# Fitting a minibinder to a mycobacterial protein

How does a small protein hold on to a surface where charged side chains, greasy patches and exposed backbone lie side by side? Covering hydrocarbon usually pays, but a polar group stripped of its water needs a new partner. That was the problem posed by our target, a possible transposase from Mycobacterium. Every structure and binding effect I describe was a computational prediction, not a measurement.

The target: MPRLEIPNGWCVQAFRFTLDPTAEQAHALARHFGARRKAYNWTVAQLKADIQAWRATGAQTAKPSLRVLRKRWNTVKDEVCVNAETGTVWWPECSKEAYADGIAGAVDAYWNWQQRRAGKRDGKRMGFPRFKKKGRDADRVSFTTGAMRVEPDRRHLTLPVIGCVRTHENTRRIERLIAKDRARVLAITVRRNGTRLDASVRVLVQRPQQPNVELPESRIGVDVGVRRLATVATADGACCPVLVPDG

The starting binder, 63 residues long: DDDDERDLDLVQFYFYFLLTGDEFMSYERFDERYNISDRQKELINAFWRTIVNGGTFDDIVDW

Predicted complex (target, then binder):
């Protein structure tokens, strides 16, 4: 039977950067946080309605489909994303990835709730996913398409729609691996942390095989200091938790 | 076709969850949570190989 495996010699790592956006880029990121939250809340409402319909028919509970929900979103987004005062449809102002991220997040929250309610998953009791509110719930958005780049100048990350955003820290550790064809950027997640905007860059990285000793430091995490960014999978294909940022 | 759509939906969810989620989940726990078929596991592993070879998630799953 096949196992879920990353190819030998490759692992997922995450690297954290503090962003230094322009005012225009910061406003665009804030709109993307709102877009994600909108799609998340819309999806929670869809899942409630779907559950009620399933119970009314007596059908078995089915796993939510991202594809079905994304198709519904695309059918209704012109009506859902309307500024009530101006009548302006605003979803084109944000990357489609913000809406996809919101839908996926809601489906995951619902599935986690369902599993715990049925006793199929360990952990704390939790209520059905609640609508997210600006100011209460964390501001975040993830990008997963090939339009993201770690720029060769070692000082910028490019995000869809947002553009080329300066980082406070240099990106040398990722960029040098990309230049050697030893890395693939997988996702960038931007979060608001107080007054700062942080980016977590998840990267598939190829490490040189070392005789006897290239192990993730899972018990200790990554090395101390500036290298504390990630726990990596070994050649045996295990994928370990990412421990970032230093803190 | 219906089986293909279901498999791609799971692969898309796997990558969204693994790449953008707040908490790590082992491959074993993901399989237990979502009851992944052998064909779905082979597709996920093939997508990792595609990414290793310079492809992107956009090349694999329609958004």

Each variant was made from, and compared with, the best binder so far, which I call the reference.

## The third helix and its neighbors

The first variant carried valine 52 to alanine, phenylalanine 57 to tyrosine and aspartate 58 to glutamate; it was predicted to bind about as before. In the binder's third helix, Ala52 let go of the target's Pro7 but kept Trp10 and a backbone hydrogen bond to Arg184. In the following loop, Tyr57 and Glu58 lay against target Thr145, while a hydrogen bond to Gly146 disappeared. The reference stayed.

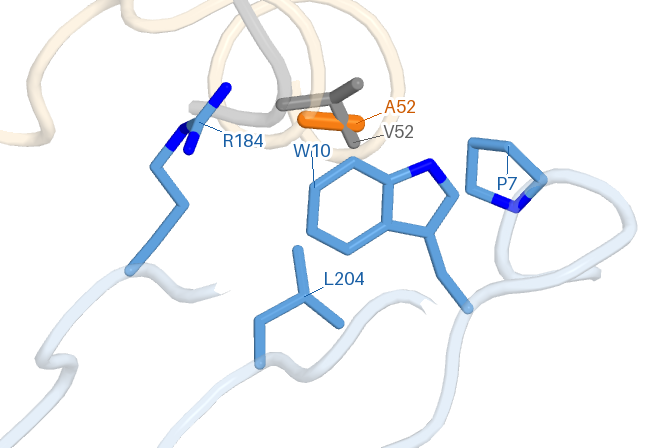
Valine 52 to alanine near target Pro7, Trp10 and Arg184, with the old side chain gray, the new orange and target residues blue. The close-ups each come from a single predicted structure, whose polar contacts are dashed; the text follows the consensus of the predictions, so the two can differ.

Leucine 19 to glutamine, aspartate 38 to leucine and aspartate 58 to histidine together weakened predicted binding. Gln19, in the first helix, still touched target Leu186 but lost the backbone hydrogen bond to Arg202. Leu38 added contact with target Met1, while His58 gave up the bond to Gly146. Either lost bond may have mattered.

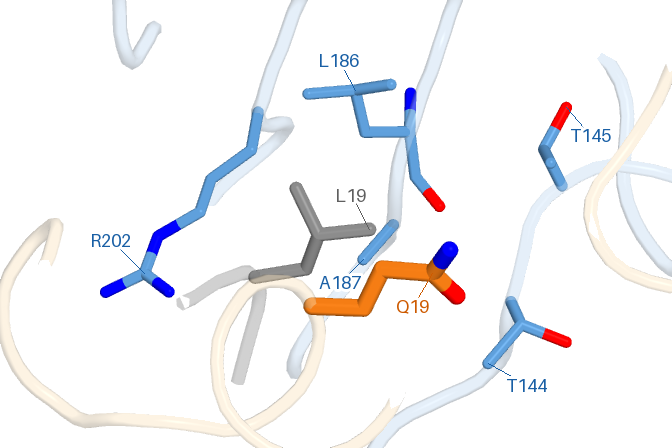
Leucine 19 to glutamine, with target Thr144, Leu186, Ala187 and Arg202.

Modeling suggested that, upon changing tryptophan 48 to arginine and asparagine 53 to tyrosine, the binder lost a great deal of affinity. No reliable bound arrangement emerged. The binder's Trp48 had covered the target's Ile6, Pro7, Val12, Leu186 and Leu204, whereas Asn53 had only grazed Arg184, so I suspect the charge introduced at that greasy patch.

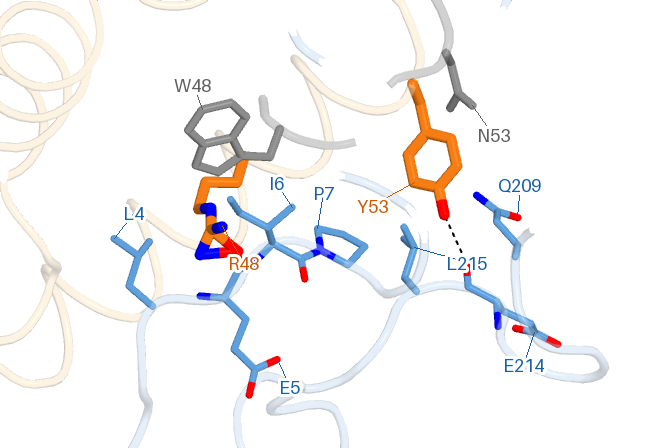
Tryptophan 48 to arginine and asparagine 53 to tyrosine, with target residues including Leu4, Glu5, Ile6 and Pro7.

It would seem that asparagine 45 to serine, with aspartate 62 to glutamate, left computed affinity about where it was. The short serine lost hydrogen bonds to the target backbone at Arg3 and Glu5. Glu62, in the binder's tail, gained a salt bridge with target Arg67, perhaps in compensation. Neither change was kept.

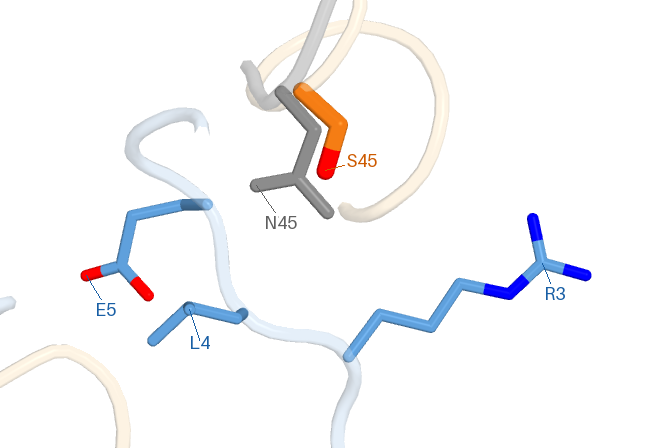
Asparagine 45 to serine, beside target Arg3, Leu4 and Glu5.

## The first helix and the loops

With aspartate 9 to serine, lysine 41 to glycine and aspartate 58 to glutamate, the binder was expected to bind far less readily. It could not be placed on the target with confidence. Its Asp9 had hydrogen-bonded to the backbone of target Leu66 and Arg67, and its Lys41 had rested on Pro2. Serine may have been too short, and glycine may have loosened the third helix, but neither was tested alone.

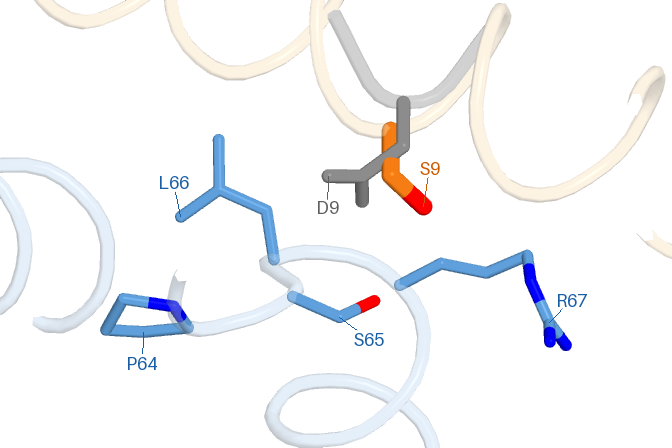
Aspartate 9 to serine, laid onto the earlier design's pose near target Ser65, Leu66 and Arg67.

Phenylalanine 24 to methionine and tyrosine 27 to proline strengthened predicted binding, and this variant became the reference. The loop phenylalanine had lacked a steady partner, whereas the flexible methionine reached target Val242. Pro27, in the second helix, touched target Leu4 as tyrosine had. The binder also shifted, and I cannot divide the credit.

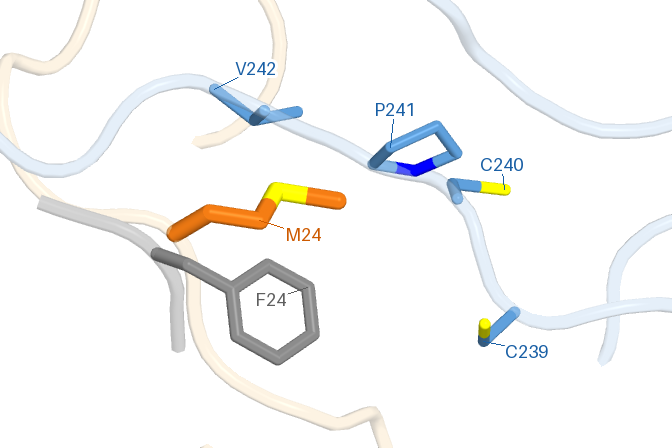
Phenylalanine 24 to methionine, beside target Cys239 through Val242.

Once glutamine 12 to tyrosine, threonine 20 to tyrosine and asparagine 35 to aspartate were introduced, modeling suggested a loss of affinity. Tyr20, ending the first helix, kept the target's Arg140 and Ser142 and added Thr144 and Ala187. The binder's Tyr12 merely brushed the target, and its Asp35 found no lasting partner. These contacts did not explain the loss.

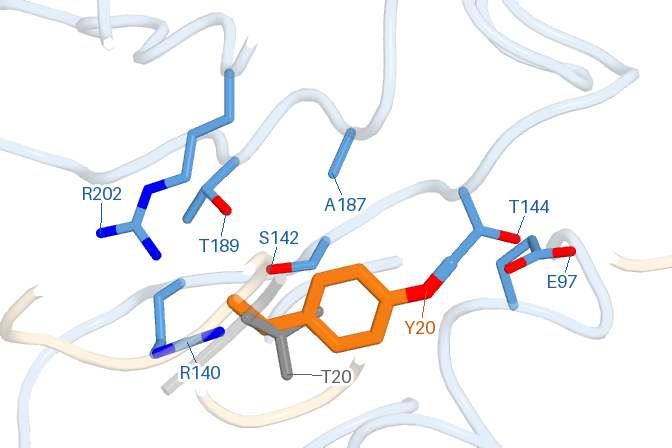
Threonine 20 to tyrosine, with target Arg140, Ser142, Thr144 and Ala187.

Valine 52 to alanine, now paired with valine 61 to leucine, seemed to leave predicted affinity essentially unchanged. Ala52 again lost target Pro7, while Leu61 brought the binder's tail against Thr145 and made a backbone hydrogen bond to Arg70. The pair was not carried forward.

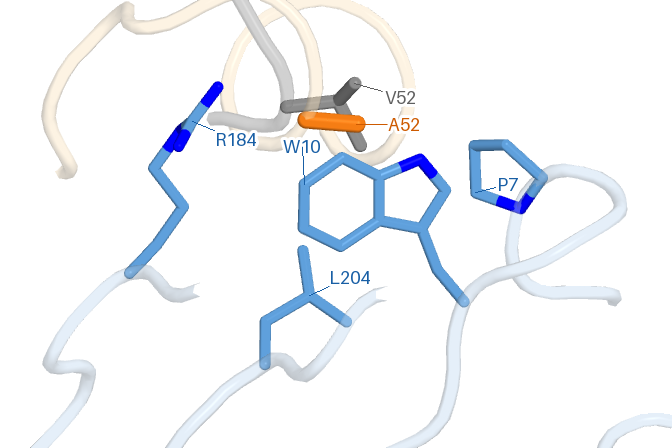
Valine 52 to alanine, with target Pro7, Trp10, Arg184 and Leu204.

## Facing the target's helices

Given phenylalanine 13 to histidine alone, the binder was predicted to bind much as before, and the reference stood. This first-helix phenylalanine had lain against the target's Leu66, Val107 and Asp108. Histidine lost Leu66, kept Val107, touched Trp111 and hydrogen-bonded to Asp108, apparently an even trade.

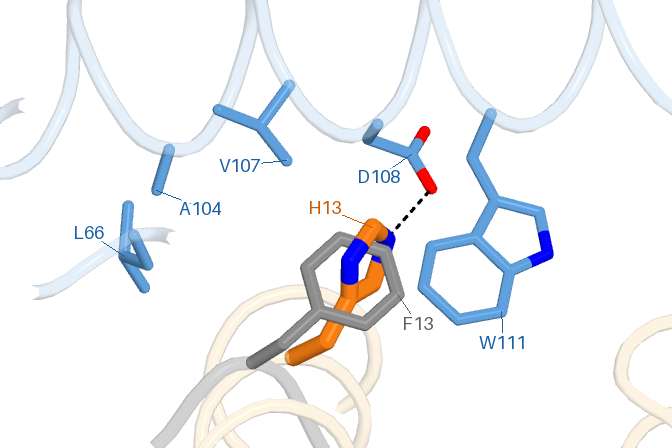
Phenylalanine 13 to histidine, among target Leu66, Val107, Asp108 and Trp111.

One helical turn along, phenylalanine 17 to asparagine greatly strengthened modeled binding and gave a new reference. The phenylalanine had pressed a nonpolar ring against target Asp108; asparagine offered that carboxylate a hydrogen bond. This change came alone, so it earned the credit, probably because an amide could replace some of the water the charge had lost. The binder also resettled, bringing its Tyr16 against Asp108 and its Met24 against target Gln13.

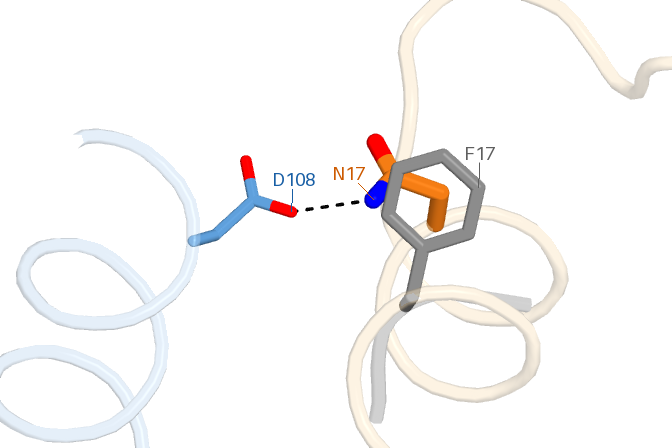
Phenylalanine 17 to asparagine, opposite target Asp108.

Modeling indicated that, after valine 61 to phenylalanine, the binder lost affinity. By now this tail valine nestled against the target's Leu66, Arg67 and Arg70. Phenylalanine made only a backbone hydrogen bond to Arg70, and the binder moved. Leucine had been tolerated in an earlier setting, so perhaps the rigid ring was too bulky for this arrangement.

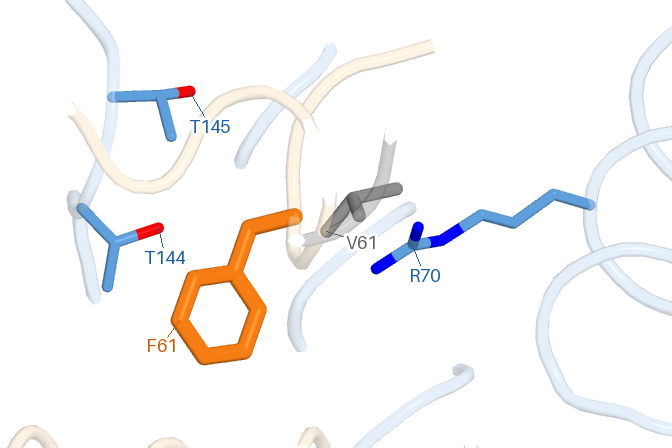
Valine 61 to phenylalanine near target Arg70, Thr144 and Thr145, with the old binder laid onto the new pose.

## The rim and center of the interface

It appeared that leucine 10 to aspartate, valine 11 to alanine and valine 52 to alanine left predicted affinity higher, and all three entered the reference. In the first helix, Asp10 gave up leucine's contact with target Trp111, and position 11 had no steady partner before or after. Ala52 held the target's Pro7 and Trp10 and regained the backbone bond to Arg184, while the binder's Asp9 gained a salt bridge with Arg67. Since Ala52 had twice appeared in neutral variants, I would not credit it alone.

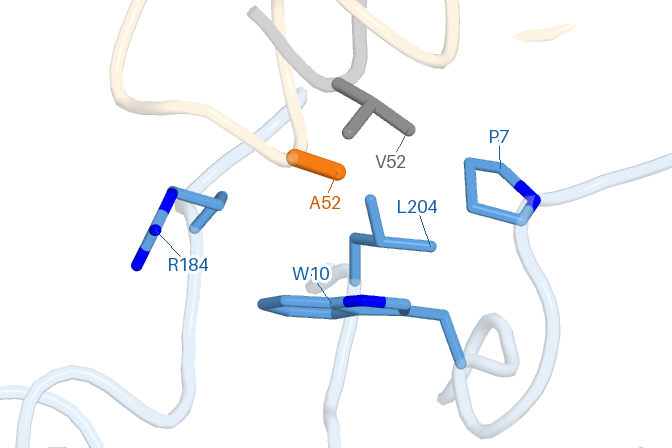
Valine 52 to alanine, shown against target Pro7, Trp10, Arg184 and Leu204.

Bearing arginine 33 to tyrosine and tryptophan 48 to lysine, the binder was expected to bind far less readily. Its placement became uncertain. Arg33, in the second helix, had formed a salt bridge with target Asp108, and Trp48 had still covered the nonpolar patch. A positive charge at position 48 had again accompanied a collapse, though again alongside another change.

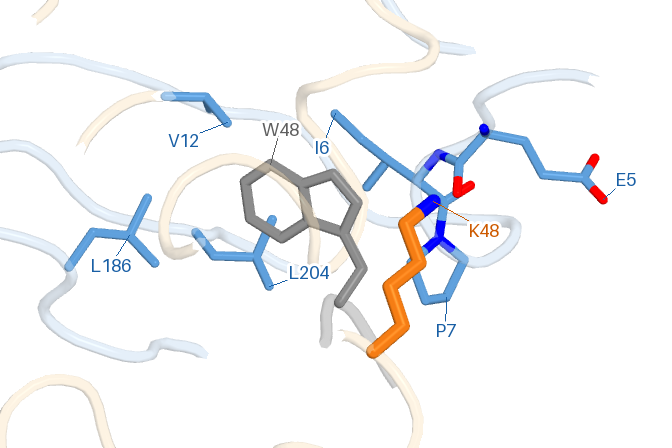
Tryptophan 48 to lysine, laid onto the earlier design's pose among target Ile6, Pro7, Val12, Leu186 and Leu204.

Phenylalanine 13 to valine weakened computed binding. The ring had spanned the target's Leu66, Ala104, Val107 and Asp108; valine reached only Leu66. Together with the tolerated histidine, this suggested that a ring's reach mattered more here than greasiness alone.

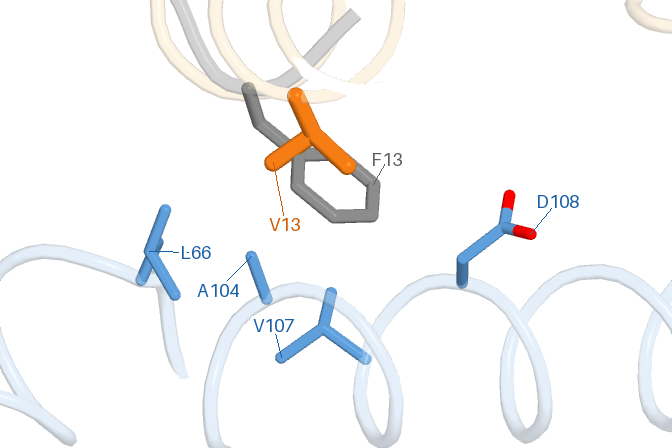
Phenylalanine 13 to valine, with target Leu66, Ala104, Val107 and Asp108.

Modeling suggested that, with tyrosine 16 to asparagine and aspartate 22 to leucine, affinity fell sharply. The binder's Tyr16 had hydrogen-bonded to the backbone of target Asp101 and leaned on Ala104 and Thr144, which asparagine scarcely reached. In the adjoining loop, Leu22 forfeited salt bridges with the target's Arg140 and Arg191. Both losses plausibly contributed.

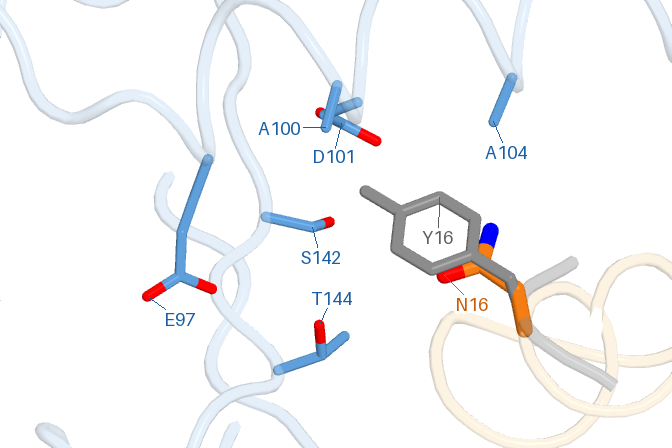
Tyrosine 16 to asparagine, near target Asp101, Ala104 and Thr144.

## The whole interface

The best design overall was this one: DDDDERDLDDAQFYFYNLLTGDEMMSPERFDERYNISDRQKELINAFWRTIANGGTFDDIVDW

It carried leucine 10 to aspartate, valine 11 to alanine, phenylalanine 17 to asparagine, phenylalanine 24 to methionine, tyrosine 27 to proline and valine 52 to alanine. It was predicted to bind far better than the start, with a confidently modeled interface.

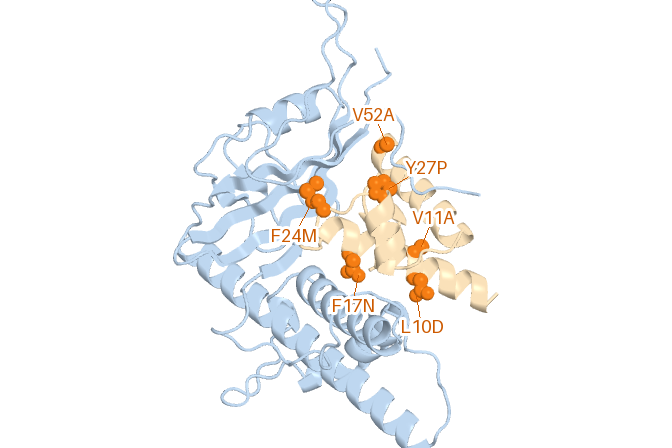
The final complex, with the target pale blue, the binder pale orange and side chains that differ from the start as orange spheres.

So what did this target want? Most clearly, the predictions favored a small hydrogen-bond donor at binder position 17, facing target Asp108, and a ring at position 13, beside target Val107. On the evidence of combined changes, they also favored a large aromatic at 48 for the nonpolar patch, tyrosine at 16, and carboxylates at 9 and 22 near the target's arginines. Methionine at 24 and proline at 27 were favored as a pair, and alanine sufficed at 52.

The predictions argued against phenylalanine at 17 or 61 and a short side chain at 13 and, less directly, against charge at 48, shrinking 16 or making 22 nonpolar. They favored matching each side chain to the chemistry opposite it over simply touching more of the target.